# Mutating an antibody Fv against a Burkholderiales ribbon-helix-helix domain-containing protein

Target sequence: MCEIFIRANAQSYACESRSMRLHGVATSVRLESLFWRVLEDIAARDGMRVAQLIERLYDELVEYRGEAANFTSFLRVCCLRYQMLRADGRISADPGTRVRSLDAADVFEGLAEDLYDPRPLHAAA

Starting Fv, with each chain numbered sequentially: VH: QVQLQQWGAGLLKPSETLSLTCGVYGESYSYFYLSWVRQPPGKRLEWIGEINFNEEEYYHPSLKSRVTISLDMSKNQFSLNLTSVTAADTAVYFCARGRLGPDPEIGPWGQGTLVTVSS VL: DIQMTQSPSFVSASVGDRVTITCRASQGIGKEFAWYQQKPGKAPKLVIYAASRLQSGVPSRFSGSGSGTEFTLTISSLQPEDFATYYCQHNLWDISFGQGTKLEIK

A model of the two together, with the target as the first chain:
Amino acid sequence: MCEIFIRANAQSYACESRSMRLHGVATSVRLESLFWRVLEDIAARDGMRVAQLIERLYDELVEYRGEAANFTSFLRVCCLRYQMLRADGRISADPGTRVRSLDAADVFEGLAEDLYDPRPLHAAA
Amino acid sequence: QVQLQQWGAGLLKPSETLSLTCGVYGESYSYFYLSWVRQPPGKRLEWIGEINFNEEEYYHPSLKSRVTISLDMSKNQFSLNLTSVTAADTAVYFCARGRLGPDPEIGPWGQGTLVTVSS
Amino acid sequence: DIQMTQSPSFVSASVGDRVTITCRASQGIGKEFAWYQQKPGKAPKLVIYAASRLQSGVPSRFSGSGSGTEFTLTISSLQPEDFATYYCQHNLWDISFGQGTKLEIK
Repeated sequence: MCEIFIRANAQSYACESRSMRLHGVATSVRLESLFWRVLEDIAARDGMRVAQLIERLYDELVEYRGEAANFTSFLRVCCLRYQMLRADGRISADPGTRVRSLDAADVFEGLAEDLYDPRPLHAAA
Repeated sequence: QVQLQQWGAGLLKPSETLSLTCGVYGESYSYFYLSWVRQPPGKRLEWIGEINFNEEEYYHPSLKSRVTISLDMSKNQFSLNLTSVTAADTAVYFCARGRLGPDPEIGPWGQGTLVTVSS
Repeated sequence: DIQMTQSPSFVSASVGDRVTITCRASQGIGKEFAWYQQKPGKAPKLVIYAASRLQSGVPSRFSGSGSGTEFTLTISSLQPEDFATYYCQHNLWDISFGQGTKLEIK
């Protein structure tokens, strides 16, 4: 097996649970520490603490899909998509660029359609 | 080093509006939020609310209807307005700056302003 | 809201003693947690952030531990300047403080 994987700091994949207020209800969210750090990076770019970001994402996901099934999976996918988009240069490496200010059409241009839902927010209904 | 200095009137009558200002001086971390915290005499610290660099406001639910925090980026100042004060609002008021990102922290703090609401 | 409960509320100790203060959160907060020292008439001073990280300029006799719901501040050998009131704090979605622990000289 590749040494670059097995020499990961064990703490990076240790799970942490944090309480969130999702539609006013206290709910525990459990993620590996590395995902918490990526979410904290995303949140800081947009001027938020991580709990504020997650509560906003929950509300936006419910608005777009009608529900937030598999929310912790959704959060992990958000972390991976963020890093992929950064690696592809579609999200600036400059931390001064807010993620929420990005135009989804511009960011998704040329991406395979199996990587995103093509319906814009206003047309989801 | 970042330093916070605060000012405003410290003696109010019931029903008046508390108004405090905090200036932020020196070089600062780029990703921050600015908070107001108060401490009633002999009691615990109470968070009032905060404003981030995108001017989004978050308030303690018990004060939300009476409180406004605003940011003047051109002067590096932020303010607290608390309407309809009563004796229960008597406290030392502090401004503070918080750092965003992994391992966030709060500080530095302003020097504090005693606000007394008389009868 | 997340409630922060400190124990004990009061400690009487001598210079050189080891002191431990605990704080419990009513809900899990991960490591979004800090310890503050406050002396009369002064603003709070950060001692520990991210549950266990020592703030710059704070003596190494201070240490913090814990995650989730239970947190501990330890002073390994009290000095005269350590007598103060100590507050725990979470900063998850908002900021809330414990009721304080007053540490006095015996």

All structures and binding changes described here were computational predictions, not experimental observations.

## Variant 1: H:Y31E, H:Y33A and L:L92D

These mutations replaced three residues of the binder's heavy (H:) and light (L:) chains; residues without a prefix belong to the target. H:Tyr31 had packed against Ala44 and Pro95, H:Tyr33 against Arg49, and L:Leu92 against Arg18, Ser19 and Ala51.

The predicted strength of binding shrank, and the starting design remained the baseline. No reliable pose emerged. Smaller or acidic side chains probably could not replace the lost packing.

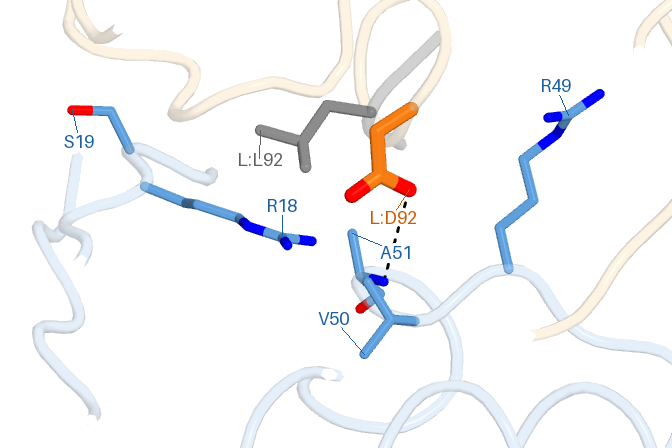
L:L92D near target Arg18, Ser19 and Ala51, with the old side chain gray, the new one orange and target residues blue. Here and below, any dashes link polar atoms that lie close in one sampled model; only those that persist from model to model count as bonds in the text.

## Variant 2: L:G28K and L:G30R

In CDR-L1, L:Gly28 had formed a backbone hydrogen bond with Ser19 on a target strand, while L:Gly30 grazed Ser17 and Arg18.

The predicted affinity trailed that of the baseline, and both mutations were discarded. The complex could not be modelled confidently, but positive charges near Arg18 may have been repelled.

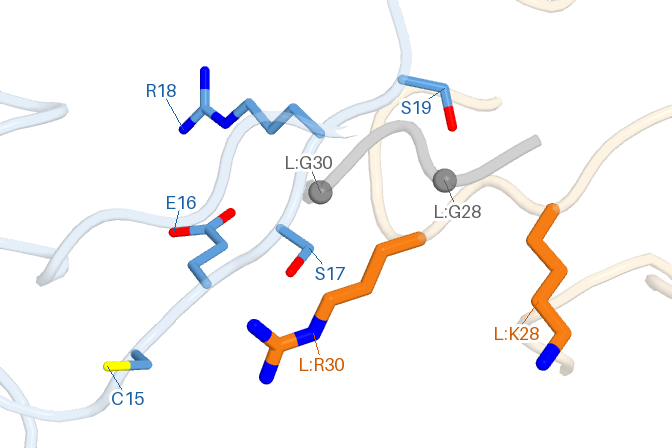
L:G28K and L:G30R beside target Glu16, Ser17, Arg18 and Ser19.

## Variant 3: H:Y31R and L:N91D

H:Tyr31 had hydrogen-bonded to the Pro95 backbone besides packing on Pro95 and Ala44. L:Asn91 had bonded to Arg49 through its own backbone.

With both mutations in place, predicted binding stayed about level, and the baseline stood. H:Arg31 kept the Ala44 packing and exchanged the Pro95 contacts for a salt bridge with Asp41, perhaps an even trade. L:Asp91 preserved the backbone bond, which needs no particular side chain.

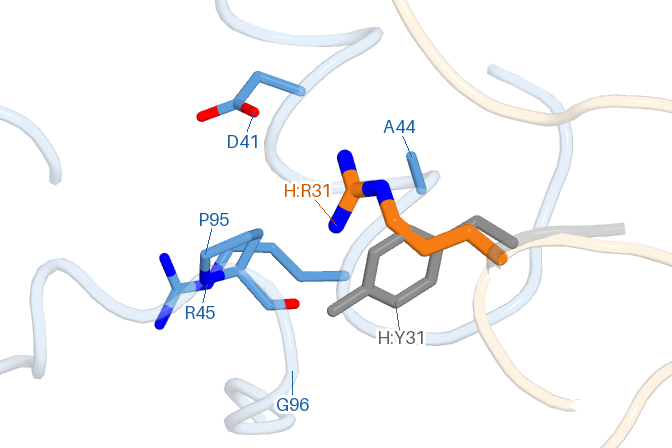
H:Y31R near target Asp41, Ala44 and Pro95.

## Variant 4: L:G28L

Lacking a side chain, L:Gly28 had held Ser19 through its backbone alone.

Against the baseline, this variant won on predicted affinity and took its place. L:Leu28 retained the backbone pairing, bonded further to Ser19 and packed against Ser17 and Arg18. Elsewhere, L:Trp93 gained a backbone hydrogen bond to Gln52, and L:Ile95 packed on Arg49. The leucine probably helped by covering the strand and the aliphatic stem of Arg18 without adding charge.

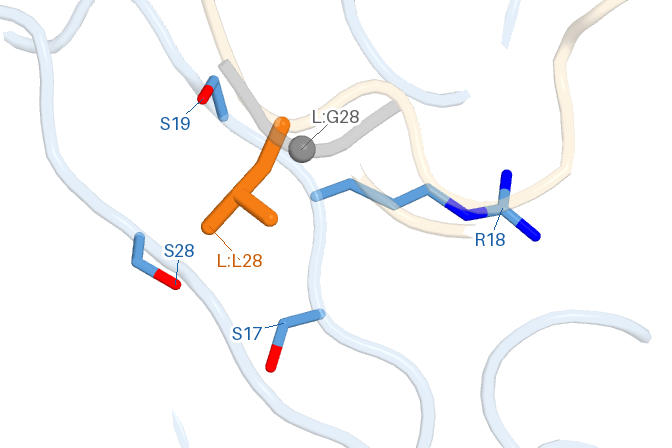
L:G28L beside target Ser17, Arg18 and Ser19.

## Variant 5: H:Y33W and L:W93T

H:Tyr33 had lain against Arg49, and L:Trp93 had spread across Ser19, Met20 and Arg21.

When these mutations were introduced, predicted binding was greatly weakened, so neither was kept. There was no dependable pose to inspect. Threonine could hardly cover the same surface as tryptophan, and a larger ring at H:33 may have crowded Arg49.

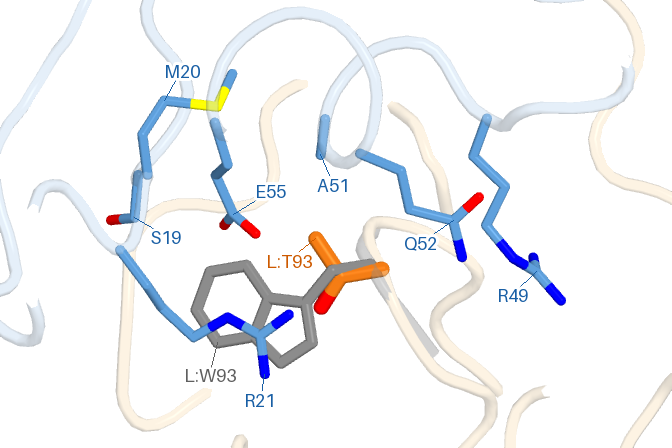
L:W93T, laid onto the earlier design's pose, near target Ser19, Met20 and Arg21.

## Variant 6: H:N54Y and L:D94N

In CDR-H2, H:Asn54 had hydrogen-bonded to the Asp46 backbone and to Arg98, on which it also packed. L:Asp94 had only brushed Arg49.

The computed verdict was a probable gain in affinity, and this variant became the baseline. H:Tyr54 packed on Asp46, Gly47 and Arg98 and hydrogen-bonded to the Arg45 backbone. H:Glu56 gained a salt bridge with Arg98, although H:Tyr31 lost its bond to Pro95. Since L:Asn94 remained peripheral, the tyrosine's broad ring and polar tip offered the likelier explanation, but neither mutation was tested alone.

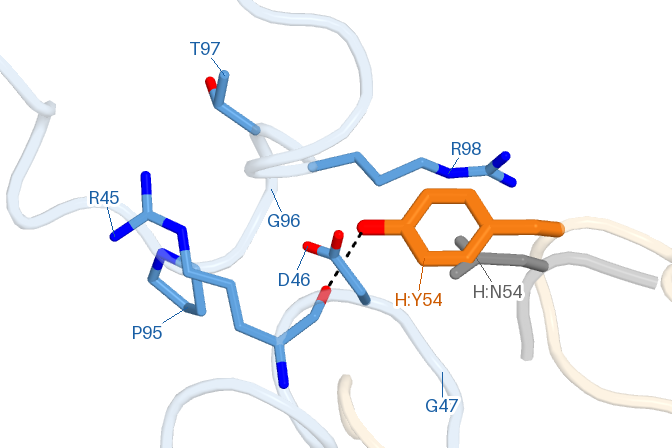
H:N54Y among target Arg45, Asp46, Gly47 and Arg98.

## Variant 7: L:I95L

L:Ile95, in CDR-L3, had packed against Arg49.

The predicted strength of binding persisted, and the mutation was not adopted. Leucine packed on the same arginine, and H:Tyr33 acquired a hydrogen bond to it. The position apparently tolerated either isomer.

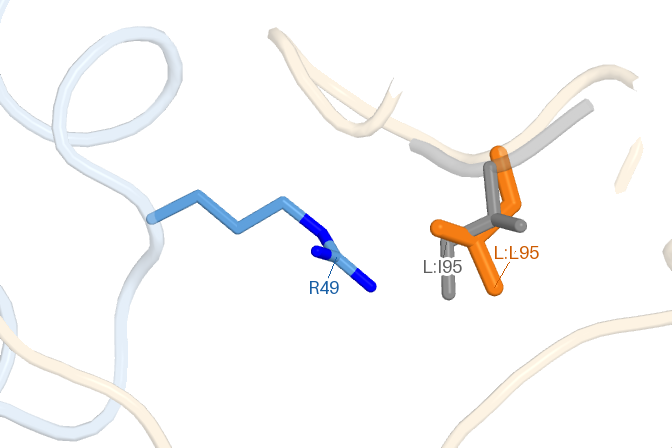
L:I95L beside target Arg49.

## Variant 8: H:L100F and H:G101F

In CDR-H3, H:Leu100 had nestled against Ala44, Gly47, Met48 and Arg49, while H:Gly101 lightly touched Glu40 and Ala44.

The affinity predicted for this pair fell short of the baseline's, and both were rejected. H:Phe100 reached the same residues as leucine, H:Phe101 packed on Asp41, and H:Tyr54 bonded to the Gly96 backbone. However, H:Pro102 lost its packing on Glu40, suggesting that the added bulk shifted the loop against the target helix.

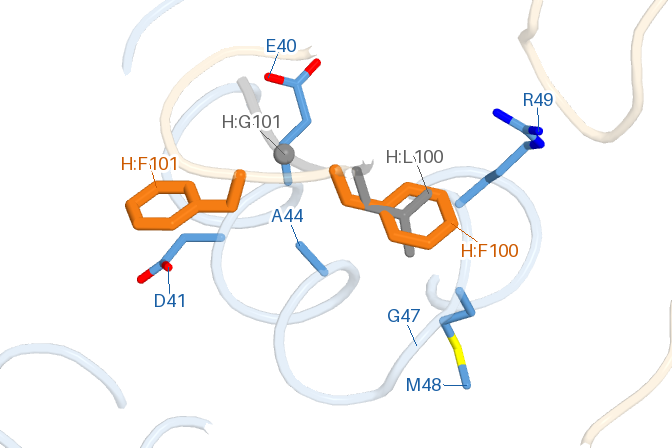
H:L100F and H:G101F near target Glu40, Asp41, Ala44 and Arg49.

## Variant 9: H:L100F, H:G101L and L:G30L

The same CDR-H3 residues, lying by Ala44, were enlarged together with L:Gly30, which had skimmed Glu16, Ser17 and Arg18.

With these mutations in place, predicted binding fell sharply, and the baseline was retained. H:Phe100 kept leucine's partners, H:Leu101 packed on Ala44, L:Leu30 packed on Glu16 and Arg18, and L:Lys31 formed a salt bridge with Glu40. Yet H:Pro102 slipped off Glu40, L:Leu28 off Arg18 and L:Ile95 off Arg49. The new contacts seemed to come at the expense of a better existing fit.

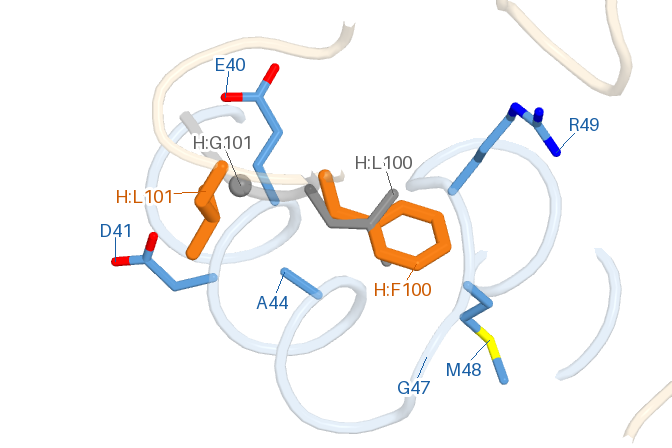
H:L100F and H:G101L near target Glu40, Ala44, Met48 and Arg49.

## Variant 10: H:Y54L and L:L28G

H:Tyr54 had covered Asp46, Gly47 and Arg98, and L:Leu28 had covered Ser17 and Arg18.

Against the baseline, this variant lost heavily on predicted affinity and was dropped. Its pose was uncertain. Glycine presumably gave up the packing gained in variant 4, while leucine at H:54 lacked a hydroxyl to offer the Arg45 backbone.

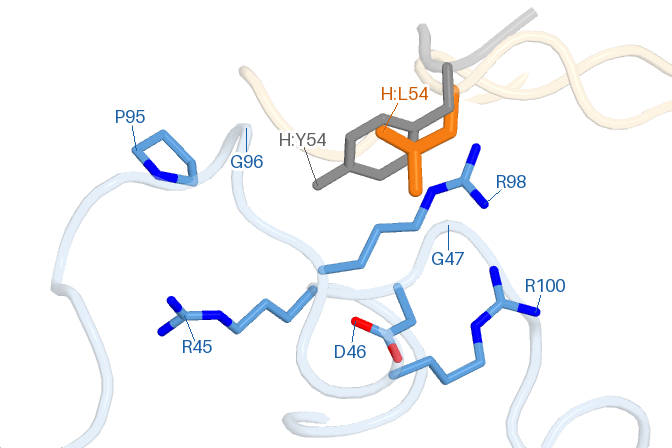
H:Y54L near target Arg45, Asp46, Gly47 and Arg98.

## Variant 11: H:Y54L, H:E56I and L:K31E

Next to H:Tyr54 and its contacts around Asp46, H:Glu56 had formed salt bridges with Arg98 and Arg100. L:Lys31 had packed on Glu16 and bonded to it through its backbone.

Introducing these mutations severely weakened predicted binding, and none was carried forward. No trustworthy pose was obtained. Isoleucine could not pair with the arginines, and L:Glu31 may have repelled Glu16, but the individual costs were unresolved.

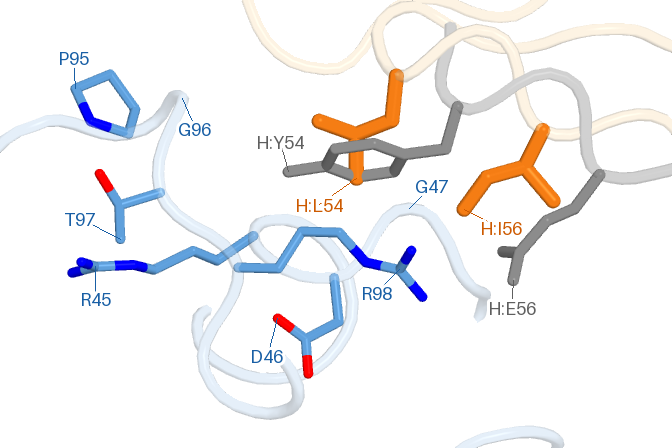
H:Y54L and H:E56I near target Asp46, Gly47 and Arg98.

## Variant 12: L:L28Y and L:G30A

L:Leu28 had rested on Ser17 and Arg18 while bonding to Ser19, and L:Gly30 had lain at the edge of the same strand.

The prediction pointed to a large loss in affinity, leaving the baseline unchanged. Without a credible pose, the cause remained open. Tyrosine may have been too bulky, or the loop may have needed glycine's conformational freedom at L:30.

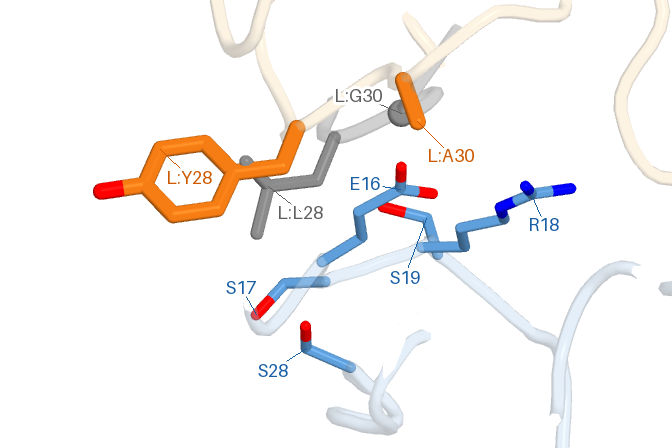
L:L28Y and L:G30A beside target Ser17, Arg18 and Ser19.

## Variant 13: H:Y58Q and L:I95L

H:Tyr58 had packed against Gln52, and L:Ile95 against Arg49.

The predicted strength of binding grew, and both mutations entered the baseline. H:Gln58 only grazed Arg49 and Gln52, and L:Leu95 made slight contact with Arg49. H:Tyr33 again gained its hydrogen bond to Arg49, while L:Trp93 lost its bond to Gln52. Because L:I95L alone had been neutral, the gain probably came from H:Y58Q or the combination. The contacts did not explain it.

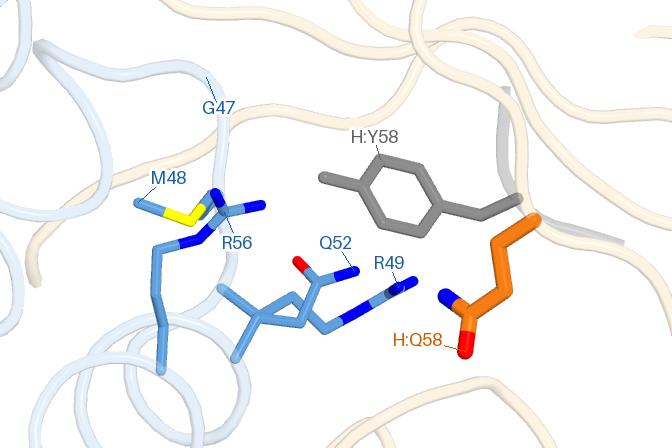
H:Y58Q near target Arg49, Gln52 and Arg56.

## Variant 14: H:Y31R, H:G107D and L:E32L

In this baseline, H:Tyr31 had packed on Ala44, Arg45 and Pro95 and again bonded to the Pro95 backbone. H:Gly107 had no stable target contact. L:Glu32 had formed a salt bridge with Arg18 but lay close to the like-charged Glu40.

The predicted affinity exceeded that of the baseline, and all three mutations were kept. H:Arg31 preserved the packing, though it lost the hydrogen bond and brought positive charge near Arg45. H:Asp107 made no lasting contact, and L:Leu32 packed on Arg18. Some packing on Met20, Gly47 and Ala51 disappeared elsewhere. Relieving repulsion from Glu40 may have outweighed the lost salt bridge, but no mutation could be credited individually.

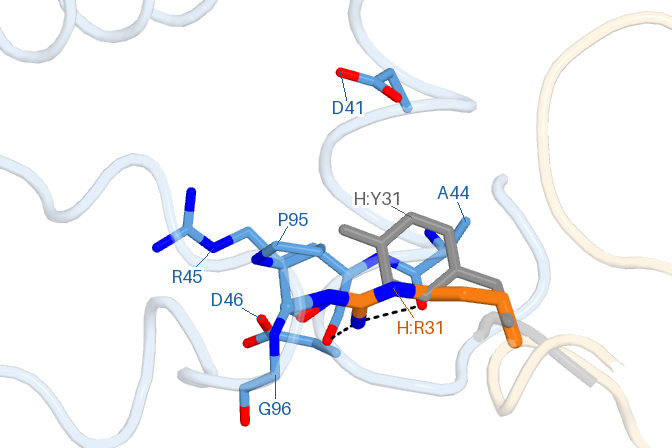
H:Y31R near target Ala44, Arg45 and Pro95.

## Variant 15: H:L100F and H:P102V

H:Leu100 had occupied its site by Ala44 and Gly47 through Arg49, and H:Pro102 had packed on Arg37 and Glu40.

With this pair in place, predicted binding fell, so the baseline stood. Phenylalanine reached no new residues, H:Val102 retained only Arg37, and H:Asp103 lost its salt bridge with Arg37. The larger ring, the loss of proline's rigidity, or both may have displaced the loop.

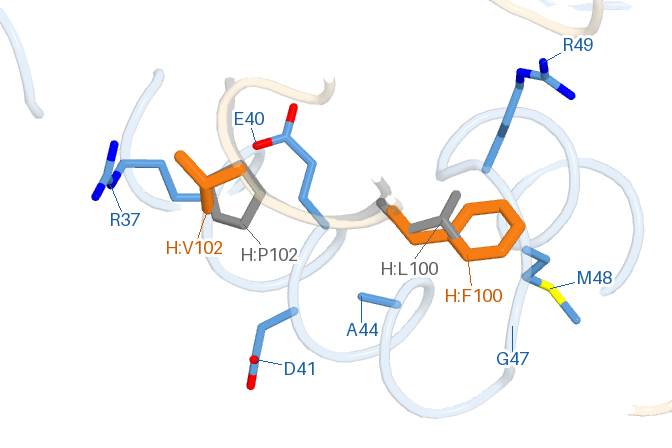
H:L100F and H:P102V near target Arg37, Glu40, Ala44 and Arg49.

## Variant 16: H:L100F, L:G30D and L:N94D

H:Leu100 had the same partners as before. L:Gly30 had by now formed a backbone hydrogen bond with Ser17, while L:Asn94 scarcely reached Arg49.

Against the baseline, this variant lost substantially on predicted affinity and was discarded. H:Phe100 and L:Asp94 kept their predecessors' contacts, but L:Asp30 gave up the Ser17 bond and packed against Glu16, another acid. Despite gains elsewhere, H:Pro102 left Glu40 and H:Tyr33 lost its packing on Arg49. Disturbance of both CDR-L1 and CDR-H3 was a plausible cause.

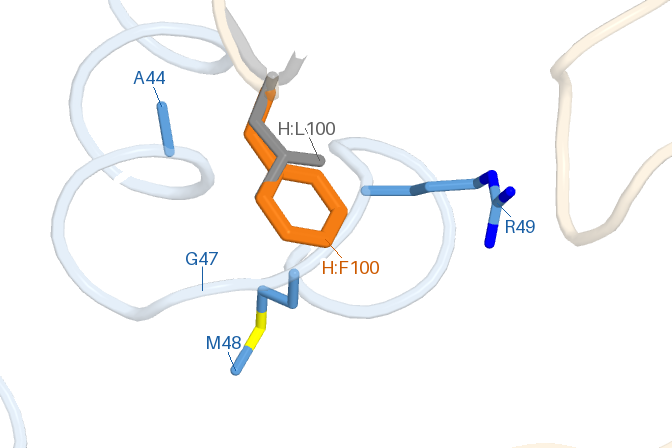
H:L100F against target Ala44, Gly47, Met48 and Arg49.

## The final design

Variant 14 was the best overall, with a confidently modelled interface and far stronger predicted binding than the start. It carried H:Y31R, H:N54Y, H:Y58Q, H:G107D, L:G28L, L:E32L, L:D94N and L:I95L.

Final sequence: VH: QVQLQQWGAGLLKPSETLSLTCGVYGESYSRFYLSWVRQPPGKRLEWIGEINFYEEEQYHPSLKSRVTISLDMSKNQFSLNLTSVTAADTAVYFCARGRLGPDPEIDPWGQGTLVTVSS VL: DIQMTQSPSFVSASVGDRVTITCRASQLIGKLFAWYQQKPGKAPKLVIYAASRLQSGVPSRFSGSGSGTEFTLTISSLQPEDFATYYCQHNLWNLSFGQGTKLEIK

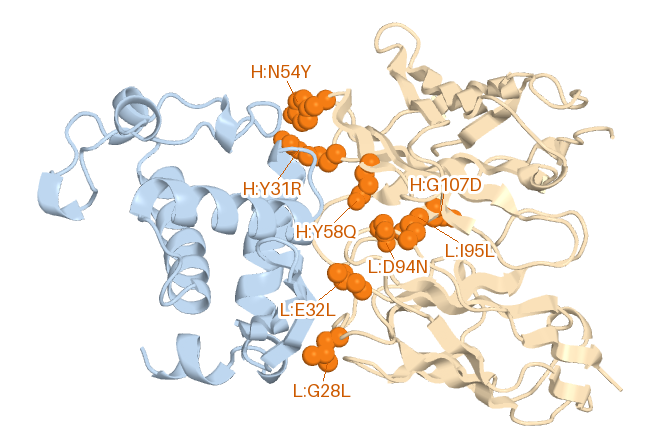
The final complex, with the target pale blue, the binder pale orange and side chains that differ from the start as orange spheres.

## What the target wanted from a binder

Along the strand from Glu16 to Arg21, the predictions favored backbone pairing backed by uncharged packing: leucine at L:28, L:32 and L:92, tryptophan at L:93, and glycine at L:30. Only L:G28L was shown to improve predicted binding by itself.

Around Ala44 to Arg49, they favored leucine at H:100 and tyrosine at H:33 and H:54, with arginine or tyrosine tolerated at H:31. Glycine at H:101 and proline at H:102 appeared to suit the neighboring helix. Acidic partners met the target's arginines: H:Glu50 at Arg49, H:Glu56 at Arg98 and Arg100, and H:Asp103 at Arg37.

The predictions disfavored bulkier CDR-H3 residues, any tested replacement of L:Gly30, and removal of the aromatics at H:54 and L:93. Acids near Glu16 or Glu40 also looked unfavorable. These warnings all rested on combined mutations, but they suggested that extra contacts were worth little when they unsettled loops that already fitted.